Side-chain choices for a nanobody against a bacterial DUF985 protein

The starting design is a 118-residue nanobody that rests its CDR3 loop and neighboring framework against the target, a bacterial DUF985 domain-containing protein.

Target sequence: MTTRPPLAEALDLRPHPEGGWFRETFRSAATFQPEGYDGPRAAATAIYFALQPGESSAWHVVKSDELWFLHSGSLELRFGGTGPEPAEPGEPVLLDRGAPQVLVPAGVWQSAYPAGDGPVLVSCVVSPGFDYADFRLA

Starting nanobody: EVQLVESGGGLVQPGGSLRLSCAASGFTFSDYAMSWVRQAPGKGLEWIGRIEKDGTTYYNPSLKSLVTISRDNSKNTLYLQMNSLRAEDTATYYCARGDKDGGYLYYWGQGTTVTVSS

Co-folded model of the target and the binder:
């Protein structure tokens, strides 16, 4: 068991395959069969997600829409388009107190980095809910 | 304590077949969906598929023709059958488990390495 940073210890967060620390905090009991998915999905899911200085969320893509909600710190999001691999991103999108919510549209490659020198905590909501069948890491 | 231990990896020639096993302990195996994930050298994680408590399987579409996931609840063991292996299937293969209700994978084995080389 690795020693967890204080924020991850306090919120019982575990390492994420994309990088950073997370825990699922909500999974809707309401389920449905969305068009274009290979099986049922929860209506929505949510996680806490945390990055320490020097950590990042590696390039990944999810079939569903994903909303990022800032709780503390600041974060840069980069979008890599909808192709089979992440493309060169344009200007990063800043998630901070002035703009604490950002949508990553379904099928868009995303990566994230702390923008300041302290830890970052966000919530990420995915709808239709998260399933690894819908997820790819570059 | 949840433990997942993969075995059955090794060197195999292109076109060959291999069956991987994952021995589970520290939880009621029959109550959980189980997943296989792989990571080729220098690449990101690639989800292979999942088998539900009732035996229903879901696969990565790009791998569906190459793999079969099965489970034996009486032996607390998850299996991955791989056929017609190619050099690109060289990877470390992990079994993984989430919570009863969720799709996120929190518990991972140490992995077993498959090398496909002529």
């Amino acid at each position: 068991m690795t020693t967890r940073p204080p924020l991850a210890e306090a919120l019982d967060l575990r390492p994420h395959p994309e990088g950073g620390w997370f825990r699922e905090t909500f999974r809707s009991a309401a389920t449905f069969q969305p068009e274009g998915y290979d099986g049922p999905r929860a209506a929505a899911t949510a996680i806490y997600f945390a990055l320490q200085p020097g950590e990042s969320s590696a390039w990944h893509v999810v079939k569903s829409d994903e909303l990022w909600f800032l709780h503390s710190g600041s974060l840069e999001l980069r979008f890599g388009g909808t192709g089979p691999e992440p493309a060169e991103p344009g200007e990063p999108v800043l998630l901070d107190r002035g703009a604490p919510q950002v949508l990553v549209p379904a099928g868009v490659w995303q990566s994230a980095y702390p923008a300041g020198d302290g830890p970052v905590l966000v919530s990420c909501v995915v709808s239709p809910g998260f399933d690894y069948a819908d997820f790819r890491l570059a | 304590e949840v433990q997942l231990v993969e075995s059955g990896g090794g060197l195999v020639q292109p076109g060959g077949s291999l069956r991987l096993s994952c021995a589970a302990s520290g939880f009621t195996f029959s109550d959980y969906a189980m997943s296989w994930v792989r990571q080729a050298p220098g690449k990101g994680l690639e989800w292979i598929g999942r088998i539900e408590k009732d035996g229903t399987t879901y696969y990565n579409p790009s791998l569906k023709s190459l793999v079969t996931i099965s489970r034996d609840n009486s032996k607390n063991t998850l299996y991955l059958q791989m056929n017609s292996l190619r050099a690109e299937d060289t990877a470390t293969y992990y079994c993984a488990r989430g919570d009863k209700d969720g799709g996120y994978l929190y518990y991972w084995g140490q992995g077993t390495t498959v090398t496909v080389s002529s």

Numbering runs sequentially along each chain, without an antibody scheme. In CDR3, Y104 lies against target F22, E24, I47 and F130, while Y106 meets target R14 and F22. Framework L45, W47 and W108 cover target P17, Y132, A133 and L137, and R50 in CDR2 forms a salt bridge with target D131. All structures, gains, losses and neutral effects here are computed rather than measured.

Q: What do A33→L in CDR1 and E52→N in CDR2 do, given that neither original residue steadily touches the target?

A: The design underperforms the start in silico and is dropped. Neither new residue makes a lasting contact, and binder D101 loses its backbone hydrogen bond to target R27, suggesting an indirect effect on CDR3.

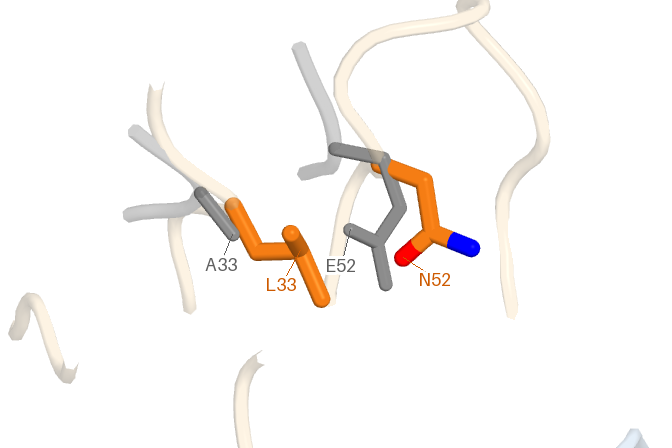
A33→L and E52→N, with old side chains gray and new ones orange; target residues, blue in close-ups, are too distant to appear. Here and below, any dashes link polar atoms that lie close in one sampled model; the description keeps to bonds found in a majority of the models.

Q: What about K100→E, a charge reversal at a CDR3 position with no steady target contact?

A: It is computed to be about neutral, so the start remains the best design so far. The glutamate also stays clear of the target, which may explain the indifference to charge, although binder W108 loses contact with target P17.

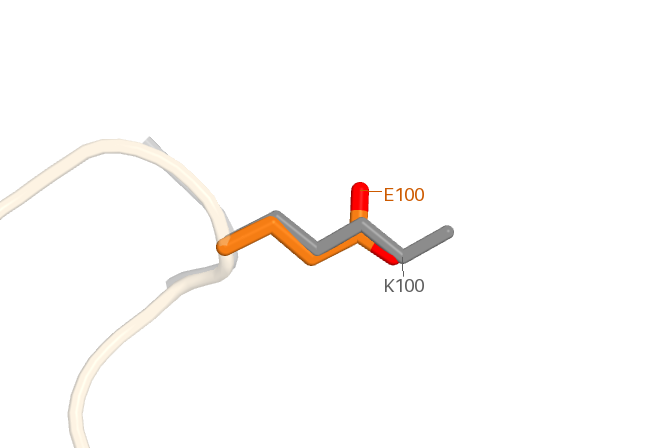
K100→E, with no target residue near enough to draw.

Q: Y58 in CDR2 touches target G39, and Y104 covers target F22, E24, I47 and F130. How do Y58→H and Y104→M fare?

A: The pair is predicted to bind more tightly, and both substitutions are kept. H58 only grazes target D38, while M104 meets the same residues as the tyrosine did. Flexible, nonpolar methionine may fit this largely hydrophobic patch better, but this design cannot separate the two changes.

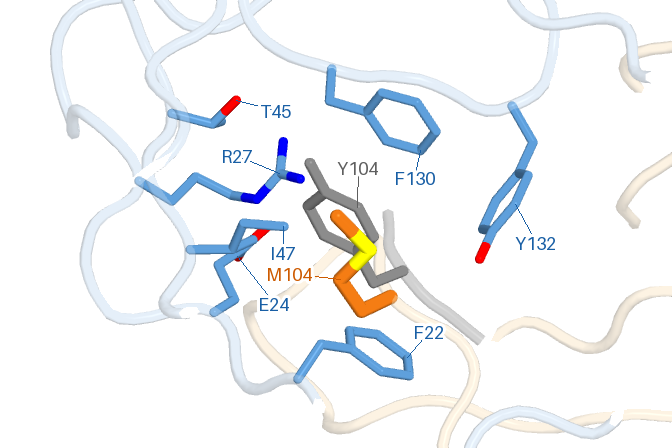
Y104→M among target F22, E24, I47, F130 and Y132.

Q: G102 in CDR3 lightly brushes target E24 and R27. What follows from G102→D?

A: It outperforms the best design so far by a wide margin in silico and is carried forward. D102 lies against target E24, a meeting of like charges that cannot itself explain the gain. However, the backbones of binder G103 and L105 now hydrogen-bond to target E24 and Y132 respectively. Aspartate, being less flexible than glycine, may settle the loop into a shape that allows these bonds.

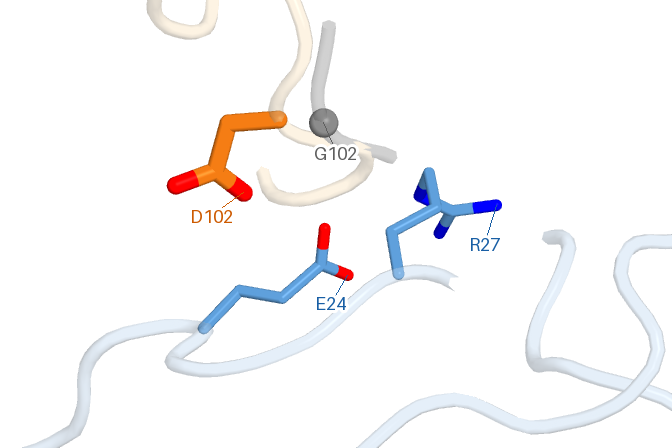
G102→D beside target E24 and R27.

Q: G103 bonds through its backbone to target E24, and M104 now rests on target F22, I47 and F130. What happens with G103→Y and M104→Y?

A: The pair is computed to be strongly unfavorable and is discarded. The nanobody cannot be placed reliably, so there are no contacts to interpret. Adjacent bulky rings may crowd the loop.

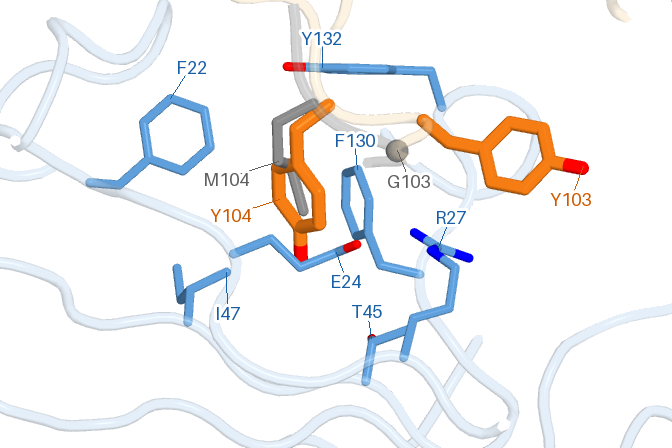
G103→Y and M104→Y with target F22, E24, R27, I47 and F130.

Q: In CDR3, D99 forms a salt bridge with target R14, and L105 holds target Y132 by packing and a backbone hydrogen bond. What of D99→T with L105→I?

A: Predicted binding is far weaker, and neither is kept. No dependable bound arrangement emerges. Threonine lacks the charge for a salt bridge and isoleucine branches nearer the backbone, so either could contribute.

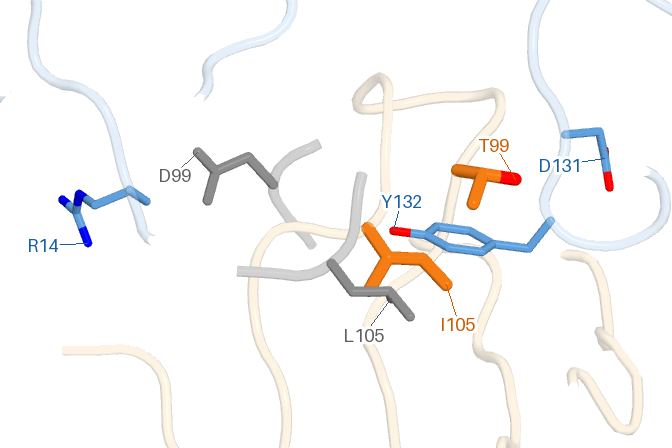
D99→T and L105→I with target R14, D131 and Y132.

Q: Binder D102 and G103 both contact target E24. How does the design respond to D102→H and G103→K?

A: It underperforms heavily in silico and is set aside. H102 hydrogen-bonds to target E24, and K103 forms a salt bridge with target D131. Yet the backbone bond at 103 disappears, as does the bridge from binder D99 to target R14. The new polar pairs apparently do not repay disturbing the loop.

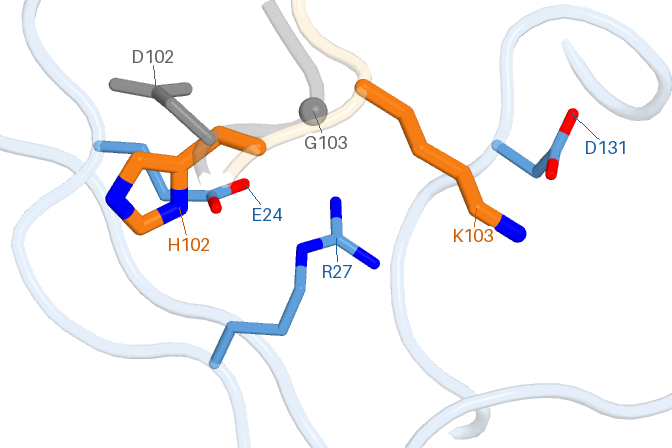
D102→H and G103→K near target E24, R27 and D131.

Q: What do G103→Q and L105→M bring, replacing residues whose backbones bond to target E24 and Y132?

A: The design is predicted to bind more weakly and is not adopted. Q103 leans on target R27 and M105 still lies against target Y132, but both backbone bonds are gone. Side-chain packing seems a poor replacement for them.

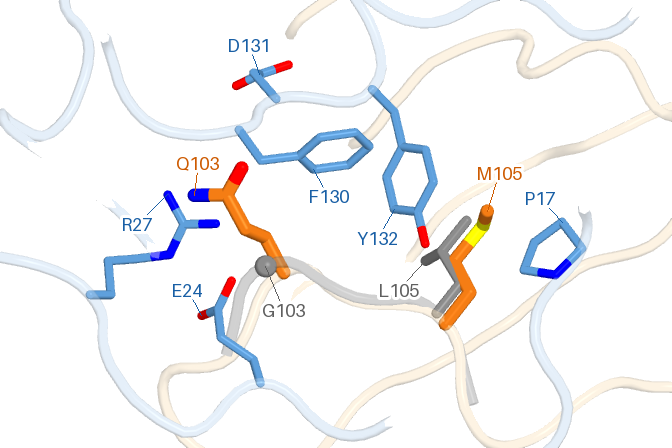
G103→Q and L105→M with target E24, R27, D131 and Y132.

Q: How does G103→K behave alone, in place of the glycine bonded to target E24?

A: The computed effect is very unfavorable, so glycine stays. Lysine merely skims target R27, D131 and Y132, and the backbone bond is lost. The loop may need a conformation here that glycine adopts most easily.

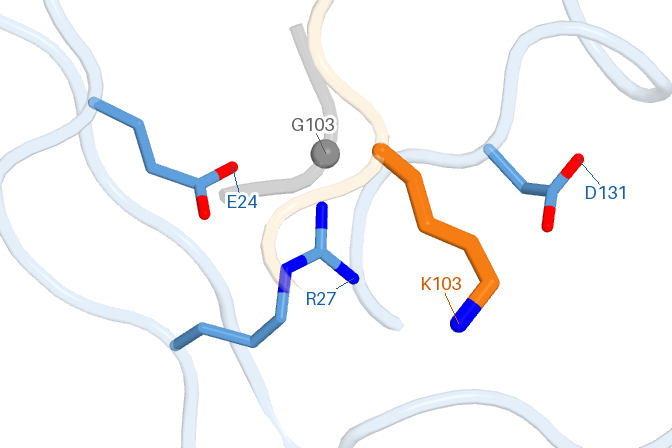
G103→K near target E24, R27 and D131.

Q: What does M104→Y do alone, where methionine sits on target F22, I47 and F130?

A: Restoring tyrosine gives much weaker predicted binding, so methionine stays. The ring reaches the same patch plus target E24, and binder Y107 gains a hydrogen bond to target R14 while D99 loses its salt bridge there. The rigid ring may displace the loop, which suggests that methionine contributed to the earlier paired gain.

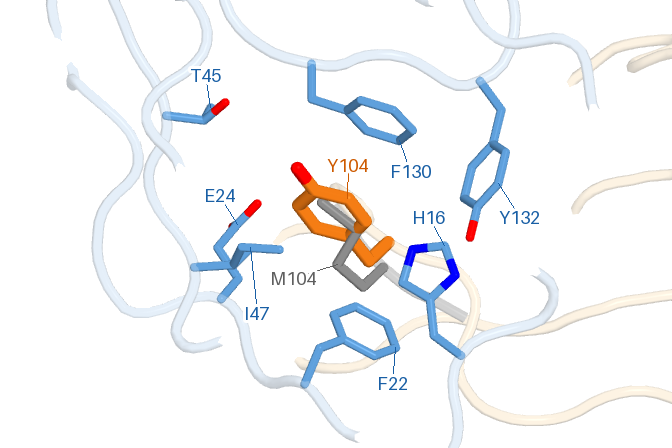
M104→Y among target F22, E24, I47 and F130.

Q: What if G103→N accompanies M104→Y, changing both the glycine bonded to target E24 and the methionine on the hydrophobic patch?

A: This design greatly underperforms in silico and is dropped. Its placement is too uncertain to read contacts from, though the result agrees with the single substitutions at these positions.

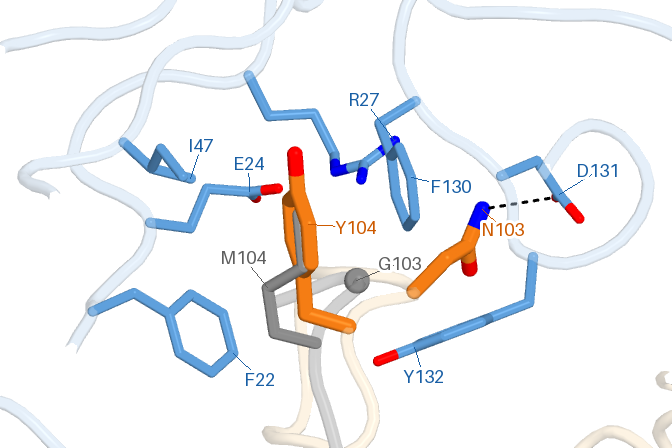
G103→N and M104→Y with target F22, E24, R27, I47 and F130.

Q: D101 in CDR3 just brushes target E24 and R27, while G103 bonds to that same E24. What comes of D101→N with G103→S?

A: Together they are computed to be highly unfavorable, and neither is retained. N101 remains peripheral. S103 trades the backbone bond for a hydrogen bond to target R27, and binder L105 loses its bond to target Y132. Even a small side chain at 103 may disturb the loop, though serine is not tested alone.

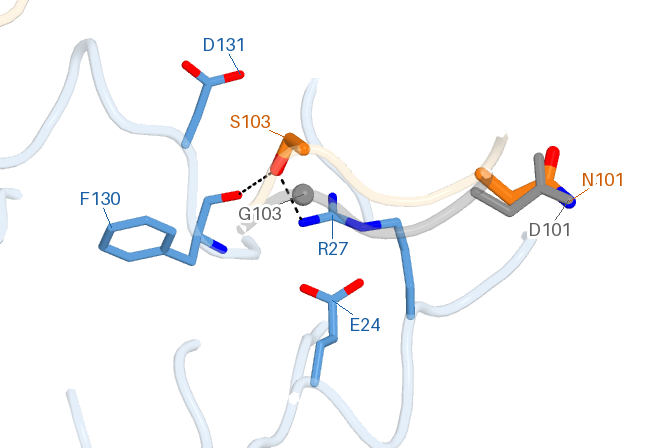
D101→N and G103→S near target E24, R27, F130 and D131.

Q: Binder D102 sits against target E24, acid beside acid. What is the effect of D102→Y?

A: The nanobody is predicted to bind far more weakly, so aspartate remains. Tyrosine still touches target E24 and removes the like-charge pairing, so the contacts do not explain the loss.

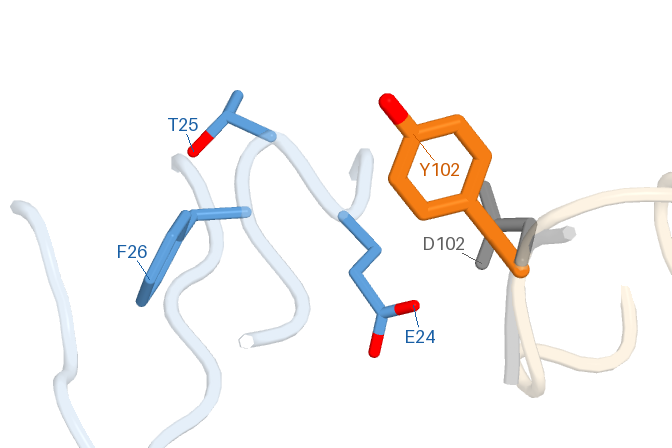
D102→Y beside target E24, T25 and F26.

Q: How does G103→H compare with glycine and its backbone bond to target E24?

A: In silico it underperforms by a large margin and is discarded. Histidine rests against target R27 and hydrogen-bonds to it, but binder positions 103 and 105 both lose their backbone bonds. Again, loop shape appears to matter more than added contacts.

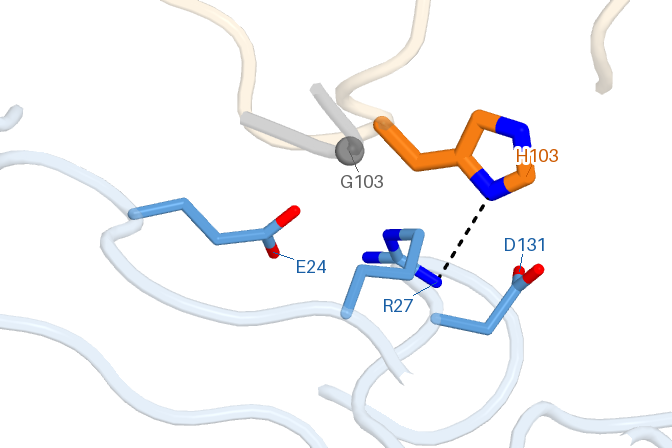
G103→H near target E24, R27 and D131.

Q: What does L105→I do alone, where leucine lies against target Y132 and bonds to it through the backbone?

A: It is computed to be strongly unfavorable, and leucine stays. Isoleucine preserves both interactions, but binder D99 loses its salt bridge with target R14. The altered side-chain shape may shift other parts of CDR3.

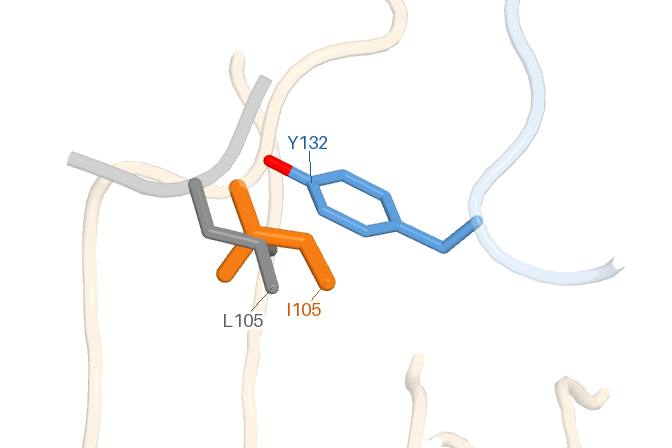
L105→I beside target Y132.

The best design overall carries Y58→H, G102→D and Y104→M. It far outperforms the start in silico, and its predicted interface is moderately confident.

Final sequence: EVQLVESGGGLVQPGGSLRLSCAASGFTFSDYAMSWVRQAPGKGLEWIGRIEKDGTTHYNPSLKSLVTISRDNSKNTLYLQMNSLRAEDTATYYCARGDKDDGMLYYWGQGTTVTVSS

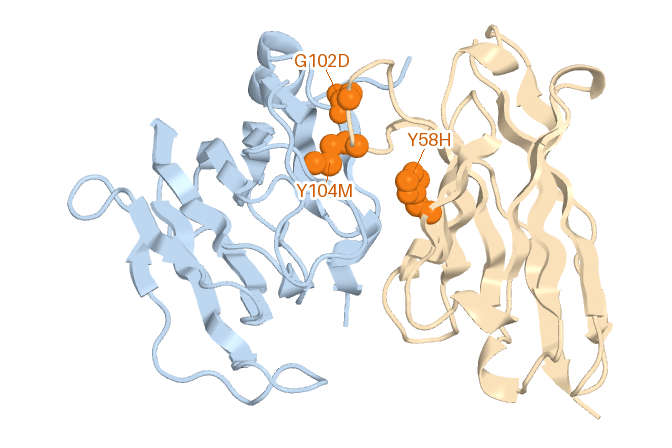
The final complex, with the target pale blue, the nanobody pale orange and the side chains changed from the start as orange spheres.

The predictions favor a CDR3 that presents its backbone to target E24 and Y132, with aspartate at 102, glycine at 103 and leucine at 105. They prefer flexible methionine to tyrosine at 104, against target F22, I47 and F130. Acidic D99 pairs with target R14, a bridge missing from several poorer designs.

Other binder positions support the modelled interface but are never varied. Aromatic Y106 covers target R14, F22 and R23, basic R50 pairs with target D131, G44 bonds to the backbone of target A138, and L45, W47 and W108 supply hydrophobic packing.

The predictions argue against a side chain at 103, tyrosine at 102 or 104, and isoleucine at 105. On this target, they favor preserving the loop's backbone hydrogen bonds over trading them for new side-chain contacts.